Design review: a nanobody against a bacterial RelE/ParE family toxin

The target is a type II toxin-antitoxin system toxin of the RelE/ParE family, from bacteria; the chain used here may be one domain of a longer protein. Toxins of this family are normally held in check by a partner antitoxin. The binder is a nanobody of 117 residues. Nothing here comes from the bench: the structures, and every statement about binding, are computational predictions, and whether any of these designs really binds is unknown.

Target sequence: MTIRFIDEALEEFLDAISYYEEAGSGLGERFQNEVDRCVSSIAARPEIYRIRSGTHRRINLRMFPYYIPYVIKNEILWVLAVAHSSRRPSYWISRRKPVD
Starting binder sequence: QVQLAESGGGLVQPGGSLRLSCSASGGTDGVVVYGWYRQAPGKQRELVASILTYVGGATNYADSVKGRFTISRDNVEKRVYLEMNNLKPEDTAVYYCNARTSKDEYWGQGTQVTVSS

Co-folded model of the target and the binder:
Amino acid sequence: MTIRFIDEALEEFLDAISYYEEAGSGLGERFQNEVDRCVSSIAARPEIYRIRSGTHRRINLRMFPYYIPYVIKNEILWVLAVAHSSRRPSYWISRRKPVD
Amino acid sequence: QVQLAESGGGLVQPGGSLRLSCSASGGTDGVVVYGWYRQAPGKQRELVASILTYVGGATNYADSVKGRFTISRDNVEKRVYLEMNNLKPEDTAVYYCNARTSKDEYWGQGTQVTVSS
Repeated sequence: MTIRFIDEALEEFLDAISYYEEAGSGLGERFQNEVDRCVSSIAARPEIYRIRSGTHRRINLRMFPYYIPYVIKNEILWVLAVAHSSRRPSYWISRRKPVD
Repeated sequence: QVQLAESGGGLVQPGGSLRLSCSASGGTDGVVVYGWYRQAPGKQRELVASILTYVGGATNYADSVKGRFTISRDNVEKRVYLEMNNLKPEDTAVYYCNARTSKDEYWGQGTQVTVSS
């Protein structure tokens, strides 16, 4: 399944990588790898894709206080945000509109 | 440090095609994302397309270029490409290759693309 980020989600991803790398050498790479693992595991599950197409979902990172809201449409996994756990869904929910 | 060099710009008629190439050298192992940006005279620099080095090589496109432009990457040759099809006069700009690491951002010198009849 093809993976894409909307613009705001991409910036959030890059900002978080920089933030963690400043907090400790190598933490930025660990954050990147955790996101890669989480998103790739969703993309590899076609039965979940078929049932949940067109609805937004989220997955929590295990090692970082972040979650990743996404939607699947036309076999594309759209990452809507790379969001700190304290952030309410209302700030990214409108981002779904451009991918619909 | 990452060094970027663009090539492939030029003059093309509307509806034509161009392929931009960006050669990356230096400390490229730390690059998280490569991008193509453009800046037309009197306008702000805008993202055209980006490609992640991880997360399945996820791509991102500006709405104005979706379906016409394709970004791709050759990790062996350390090159990033922008395939531009069905070019329009509003695509006229200087195109810049961009690379971001966890700490720094790097830019190429730019290559001019002019779409005119």

Numbering runs sequentially along each chain, so the binder's numbers do not follow an antibody scheme. The site on the target combines a short strand, Thr2 to Phe5, with helical surface between Leu10 and Ser40. It offers nonpolar side chains (Ile3, Phe5, Leu10, Phe13, Leu14, Ile17, Val35, Val39) alongside acidic ones (Glu11, Glu21, Glu22, Glu29, Asp36). In the starting model, binder CDR2 lies over the strand and the nearby helices, CDR1 meets Leu14, Ile17 and Gln32, and CDR3 reaches Leu14, Ser18 and Glu21. Each mutant below is compared with the reference, meaning the best-predicted design up to that point.

1. The first mutant carries L52I, in CDR2. On the matter of L52I, binding is predicted to suffer, and the reference stays as it was. Binder Leu52 rests against target Phe5, Leu10 and Phe13; Ile52 keeps the first two but loses Phe13. Isoleucine is just as greasy as leucine but differently branched, so the likely problem is fit rather than polarity. Elsewhere, binder Lys103 also loses its contact with target Glu21.

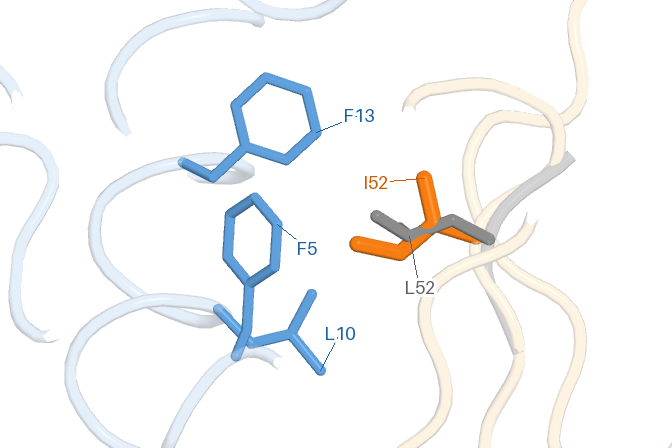
Close-up of L52I beside target Phe5, Leu10 and Phe13, with the old side chain in gray, the new one in orange and the target's residues in blue. Only one of the repeated predictions is pictured each time, with dashes for its possible hydrogen bonds; the description keeps to bonds found in a majority of the models.

2. The next substitution is Y54W, also in CDR2. The Y54W variant's affinity probably sinks below that of the reference, which is kept. Binder Tyr54 lies against target Gln32 and Asp36, and Trp54 touches the same two residues. The contacts therefore do not explain the drop; all they show is that a larger aromatic ring finds no new partner in this polar spot.

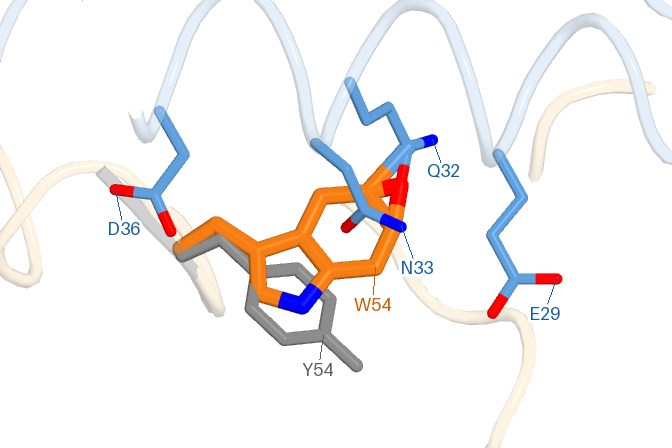
Close-up of Y54W, with target Glu29, Gln32, Asn33 and Asp36.

3. This mutant combines G56S in CDR2 with S102V and K103T in CDR3. It would seem that G56S/S102V/K103T leaves predicted affinity for the target much lower, so the reference is unchanged. Binder Gly56 has only slight contact with target Ile3 and Asp36. Ser102 makes a backbone hydrogen bond to Ser18 and touches Glu21, which Lys103 also contacts. The mutant's modelled pose is too uncertain to say what replaces these. Losing the positive charge of Lys103 near Glu21 may contribute, but the three substitutions cannot be separated.

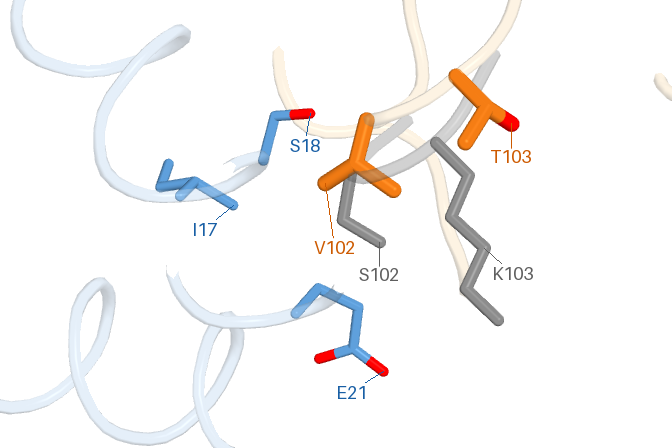
Close-up of S102V and K103T, with target Ile17, Ser18 and Glu21.

4. Here V32S in CDR1, V55D in CDR2 and K103Y in CDR3 arrive together. When V32S/V55D/K103Y is modeled, the complex with the target is strongly destabilized, by prediction, and the reference stands. Binder Val32 touches target Ile17 and Gln32. Val55 sits among Ile3, Phe5, Phe13, Asp36 and Val39, with a backbone hydrogen bond to Asp36, and Lys103 meets Glu21. No new contacts can be read reliably. An aspartate at 55 would put negative charge beside Asp36 and among nonpolar residues, a plausible cost, though its share is not isolated.

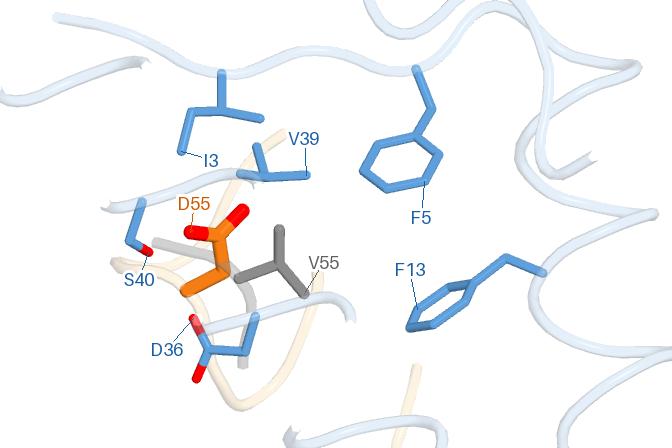
Close-up of V55D, laid onto the earlier design's pose, with target Ile3, Phe5, Phe13, Asp36, Val39 and Ser40.

5. Another triple mutant joins V55I and T59W in CDR2 with K103H in CDR3. The V55I/T59W/K103H variant's affinity for the target is estimated to be lower than that of the reference, which carries on. Binder Val55 fills the nonpolar patch described above, Thr59 merely grazes target Ile3, Arg4 and Phe5, and Lys103 touches Glu21. The model does not settle into a pose that shows their replacements at work. Isoleucine is a conservative change, so the larger disturbances may lie at 59 or 103, but this mutant cannot say which.

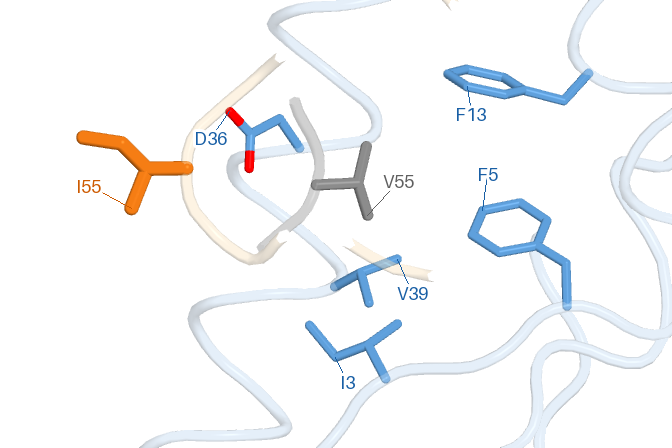
Close-up of V55I, laid onto the earlier design's pose, with target Ile3, Phe5, Phe13, Asp36 and Val39.

6. V32R is tried alone in CDR1. On the matter of V32R, binding is expected to suffer, and the reference is retained. Binder Val32 makes nonpolar contact with target Ile17 and also touches Gln32. With arginine there, the model gives no dependable placement. A long charged side chain is probably a poor substitute for a small greasy one next to Ile17.

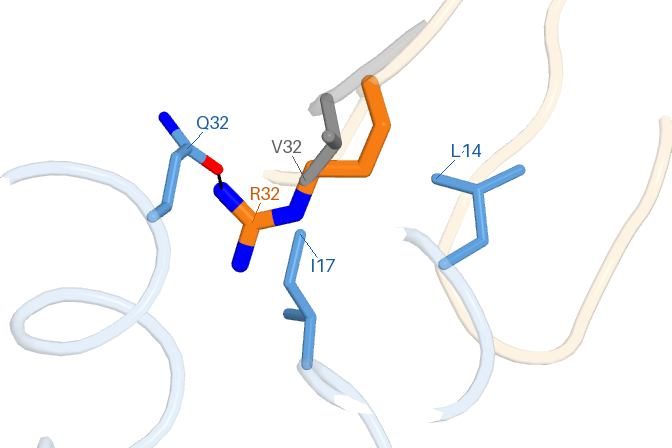
Close-up of V32R, with target Leu14, Ile17 and Gln32.

7. K103G strips the side chain from a CDR3 position. The K103G variant's affinity probably sinks below that of the reference, which remains in place. Binder Lys103 contacts target Glu21; Gly103 holds no lasting contact with the target, and neighboring binder Arg100 loses its packing on Leu14. The likely cost is the missing positive side chain near an acidic residue, perhaps along with a less settled loop.

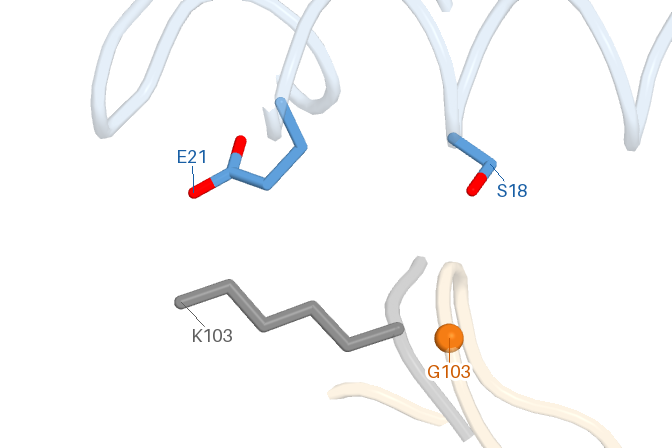
Close-up of K103G, with target Ser18 and Glu21.

8. V55H places a polar ring in the middle of CDR2. It would seem that V55H leaves predicted affinity for the target far lower, and the reference does not change. Binder Val55 touches target Ile3, Phe5, Phe13, Asp36 and Val39, and its backbone hydrogen bonds to Asp36. The mutant's pose is too unsure to show what histidine does instead. A bulkier, more polar side chain probably sits badly in a pocket lined mostly by nonpolar residues.

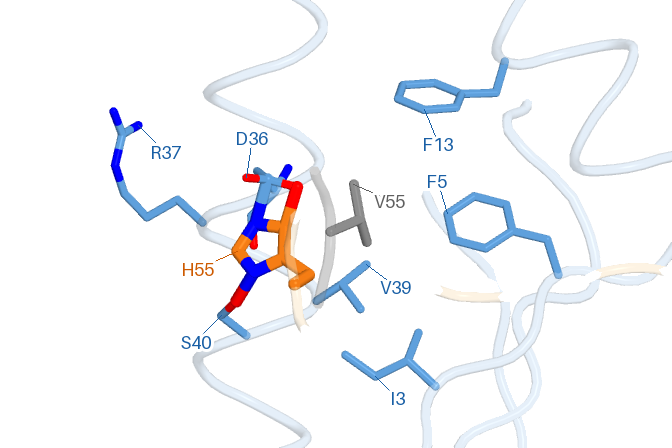
Close-up of V55H, with target Ile3, Phe5, Phe13, Asp36, Arg37, Val39 and Ser40.

9. L52W returns to the CDR2 position of the first mutant. When L52W is modeled, the complex with the target is predicted to be strongly destabilized, so the reference holds. Binder Leu52 rests on target Phe5, Leu10 and Phe13, and no reliable pose shows where Trp52 would go. Tryptophan is nonpolar enough for these neighbors, so its size is the likelier difficulty.

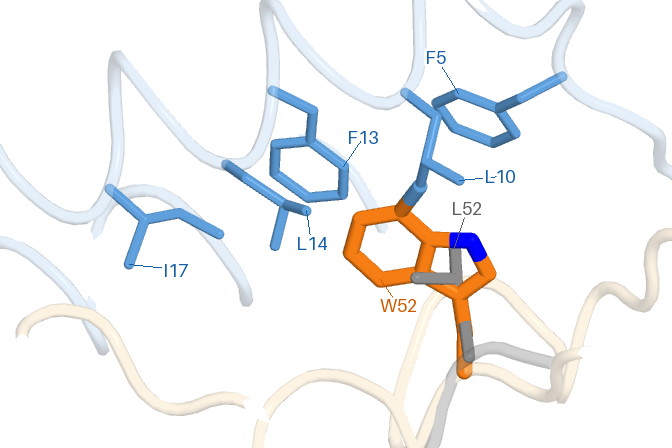
Close-up of L52W, with target Phe5, Leu10, Phe13, Leu14 and Ile17.

10. This mutant makes three CDR2 substitutions at once: L52I, Y54K and G56S. The L52I/Y54K/G56S variant's affinity for the target is estimated to be higher than that of the reference, and it becomes the new reference. Binder Ile52 now keeps all of Leu52's contacts: target Phe5, Leu10 and Phe13. Lys54 still lies against Gln32 and Asp36, and adds a hydrogen bond to Asn33. Ser56, like Gly56, only grazes Ile3 and Asp36, now with Ser40 as well. A positive lysine beside Asp36 is a reasonable source of the gain, but the credit cannot be divided, and L52I alone was predicted to weaken binding.

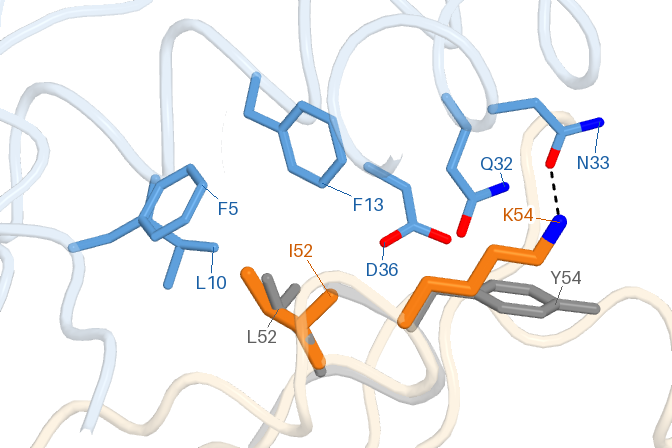
Close-up of L52I and Y54K, with target Phe5, Leu10, Phe13, Gln32, Asn33 and Asp36.

11. T59E puts an acidic residue at the end of CDR2. On the matter of T59E, binding is predicted to be essentially unaffected, and the reference is not replaced. Binder Thr59 only grazes target Ile3, Arg4 and Phe5. Glu59 pairs backbone to backbone with Ile3 and makes a backbone hydrogen bond to Arg4, but its acidic side chain forms no recorded salt bridge with that arginine. Binder Lys103 gains a salt bridge with Glu22, while Lys54 loses its packing on Asp36 and Val55 its backbone hydrogen bond there. These gains and losses may roughly cancel.

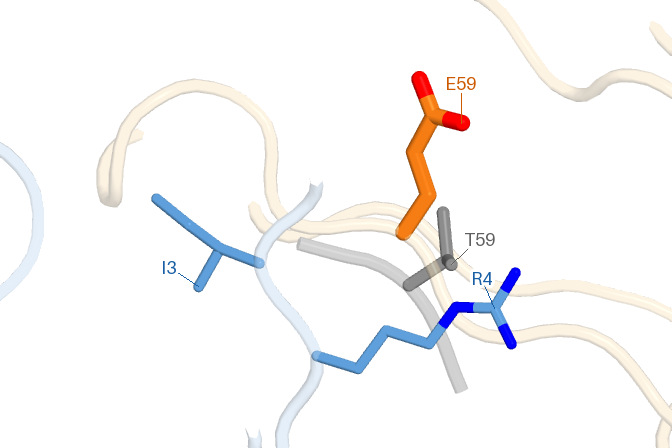
Close-up of T59E, with target Ile3 and Arg4.

12. R100Y exchanges charge for an aromatic ring in CDR3. The R100Y variant's affinity probably sinks below that of the reference, which is kept. Binder Arg100 packs against target Leu14, and so does Tyr100. Since that contact survives, the loss may come from removing a positive charge on a side of the target that carries Glu11.

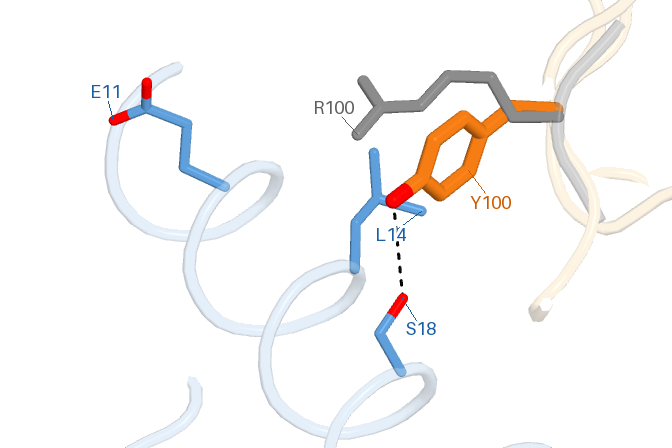
Close-up of R100Y, with target Glu11, Leu14 and Ser18.

13. T59M brings a longer, nonpolar side chain to position 59. It would seem that T59M leaves predicted affinity for the target higher, and this mutant becomes the reference. Where binder Thr59 only grazed the strand, Met59 pairs backbone to backbone with target Ile3. Lys54 gives up its packing on Asp36. Glu59 made the same backbone pairing without a predicted gain, so that bond alone does not explain the result; a nonpolar side chain near Ile3 and Phe5 may simply suit the strand better, though no side-chain contact is recorded.

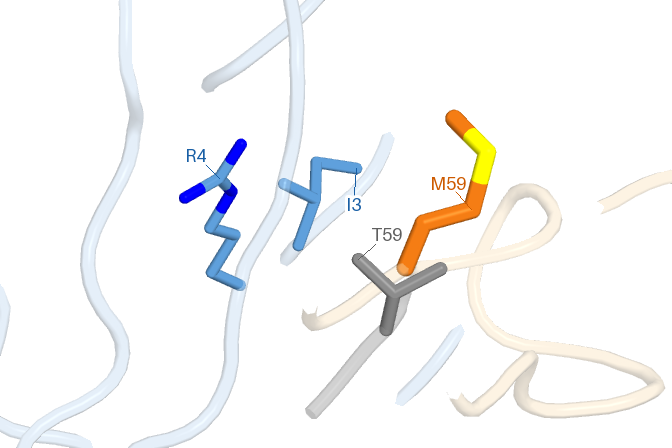
Close-up of T59M, with target Ile3 and Arg4.

14. V55I is now tried alone, on the new reference. When V55I is modeled, the complex with the target is strongly stabilized, by prediction, and the mutant is carried forward as the reference. Binder Val55 touches target Phe5, Phe13, Asp36 and Val39; Ile55 keeps the first three and exchanges Val39 for Val35. Around it, Lys54 now packs on Glu29 and Gln32, and Gly57 pairs backbone to backbone with Ile3. In return, Lys54 loses its hydrogen bond to Asn33, Ser56 its hydrogen bond to Ser40, and Ala58 its contact with Phe5. The extra carbon probably fills the nonpolar pocket better. The weaker result with T59W and K103H was therefore probably not due to isoleucine, although the background differs too.

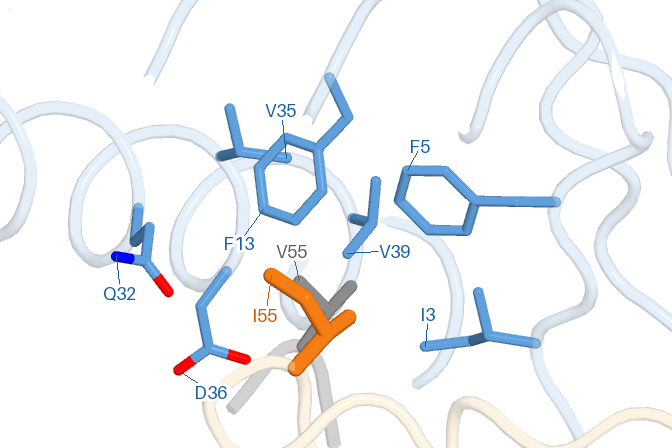
Close-up of V55I, with target Ile3, Phe5, Phe13, Gln32, Val35, Asp36 and Val39.

15. K54R swaps one positive side chain for another. The K54R variant's affinity for the target is estimated to be close to that of the reference, which stays. Binder Lys54 packs on target Glu29 and Gln32 and forms a salt bridge with Glu29. Arg54 does all of this and adds a hydrogen bond to Asn33. The extra bond brings no predicted benefit, which suggests that the shared positive charge matters more here than the choice of side chain.

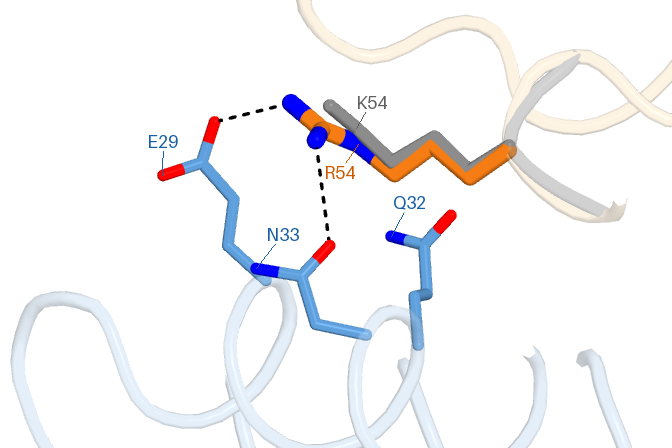
Close-up of K54R, with target Glu29, Gln32 and Asn33.

16. I55R places a long charged side chain at the center of CDR2. On the matter of I55R, binding is predicted to suffer badly, and the reference is untouched. Binder Ile55 packs on target Phe5, Phe13, Val35 and Asp36. Arg55 instead forms a salt bridge and a backbone hydrogen bond with Asp36 and packs on Ser40. The rest of the interface shifts: Val32, Val33 and Ile52 pick up contacts, but Lys54 loses its packing on Glu29, Gly57 its pairing with Ile3, and Asn60 its hydrogen bond to Arg4. The salt bridge apparently does not repay the lost nonpolar packing.

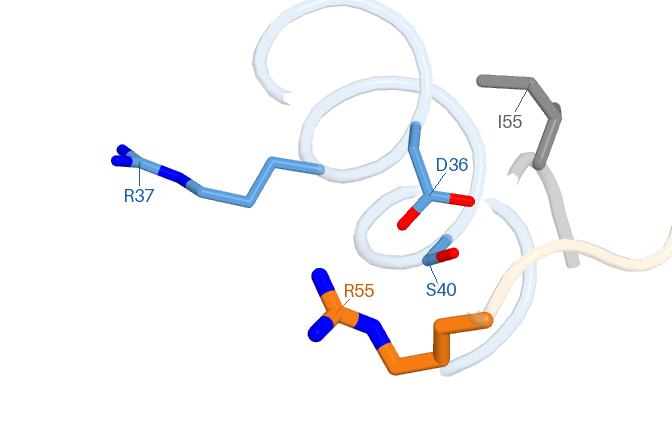
Close-up of I55R, with the old binder laid onto the new pose and target Asp36, Arg37 and Ser40 drawn.

17. S102N slightly enlarges a polar CDR3 residue. The S102N variant's affinity probably sinks below that of the reference, which is retained. Binder Ser102 packs on target Ile17 and Ser18 and hydrogen bonds to Glu21. Asn102 keeps the packing but not the hydrogen bond, and Lys103 loses its contact with Ser18. Asparagine can also hydrogen bond, so the larger side chain may simply fit less well here.

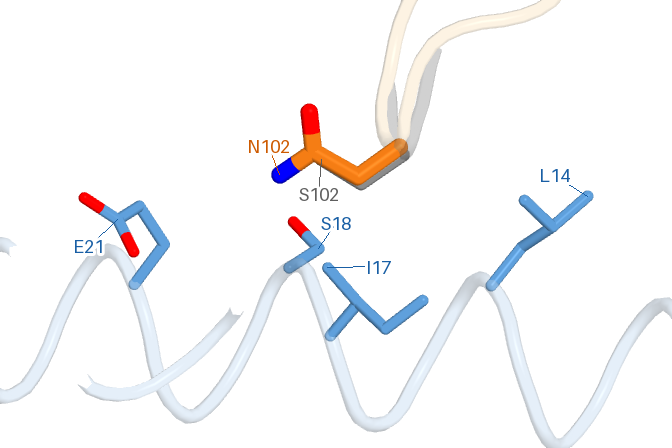
Close-up of S102N, with target Leu14, Ile17, Ser18 and Glu21.

18. R100K keeps the positive charge in CDR3 but changes the side chain that carries it. It would seem that R100K leaves predicted affinity for the target lower, and the reference is again unchanged. Binder Arg100 forms a salt bridge with target Glu11, while Lys100 makes no lasting contact with the target. Charge alone is apparently not enough at this position; arginine's larger head group may hold the acid better.

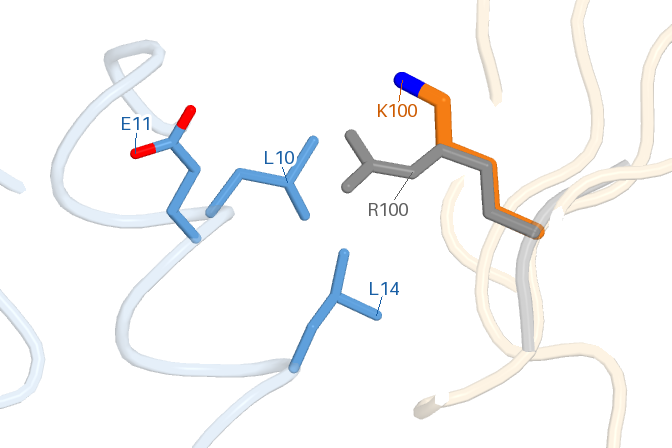
Close-up of R100K, with target Leu10, Glu11 and Leu14.

The overall best is mutant 14, which differs from the starting design by L52I, Y54K, V55I, G56S and T59M, all in CDR2. Its predicted affinity is far higher than that of the start, and its modelled interface is confident.

Best binder sequence: QVQLAESGGGLVQPGGSLRLSCSASGGTDGVVVYGWYRQAPGKQRELVASIITKISGAMNYADSVKGRFTISRDNVEKRVYLEMNNLKPEDTAVYYCNARTSKDEYWGQGTQVTVSS

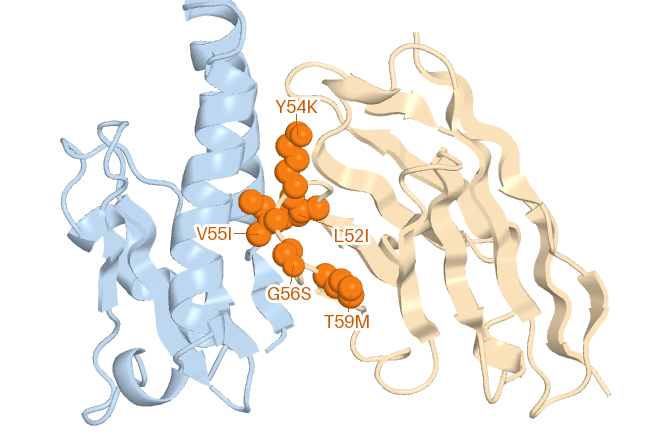
The whole final complex, with the target in pale blue, the binder in pale orange and the side chains that differ from the start as orange spheres.

What this target wants from a binder, as far as the predictions go, is a nonpolar center with positive charge around it. Position 55 matters most clearly. It faces target Phe5, Phe13 and Val35, and the predictions favor isoleucine over valine. Histidine and arginine there are both predicted to be very costly, and aspartate appeared only in a combination that did badly. Position 52 also needs a nonpolar side chain of moderate size, against Phe5 and Leu10. Tryptophan is strongly disfavored, while the choice between leucine and isoleucine seems to depend on the neighbors. In CDR1, Val32 meets Phe13, Leu14 and Ile17 in the final model, and arginine is disfavored there.

The acidic rim calls for positive side chains. At position 54, lysine and arginine are predicted to serve about equally, both by Glu29; tryptophan did worse than the original tyrosine. Position 100 favors arginine, which pairs with Glu11, over either tyrosine or lysine. Lys103, which pairs with Glu22 in the final model, is worth keeping: glycine is predicted to weaken binding, and the threonine, tyrosine and histidine versions were tested only in company. Small, polar Ser102, by Ser18 and Glu21, is favored over asparagine.

Along the strand, methionine at 59 is favored over threonine, and glutamate brings no predicted gain. The value of serine at 56 remains open, since it appeared only alongside other substitutions. Above all, the predictions advise against placing charge or polar bulk in the nonpolar center, even where a salt bridge is on offer.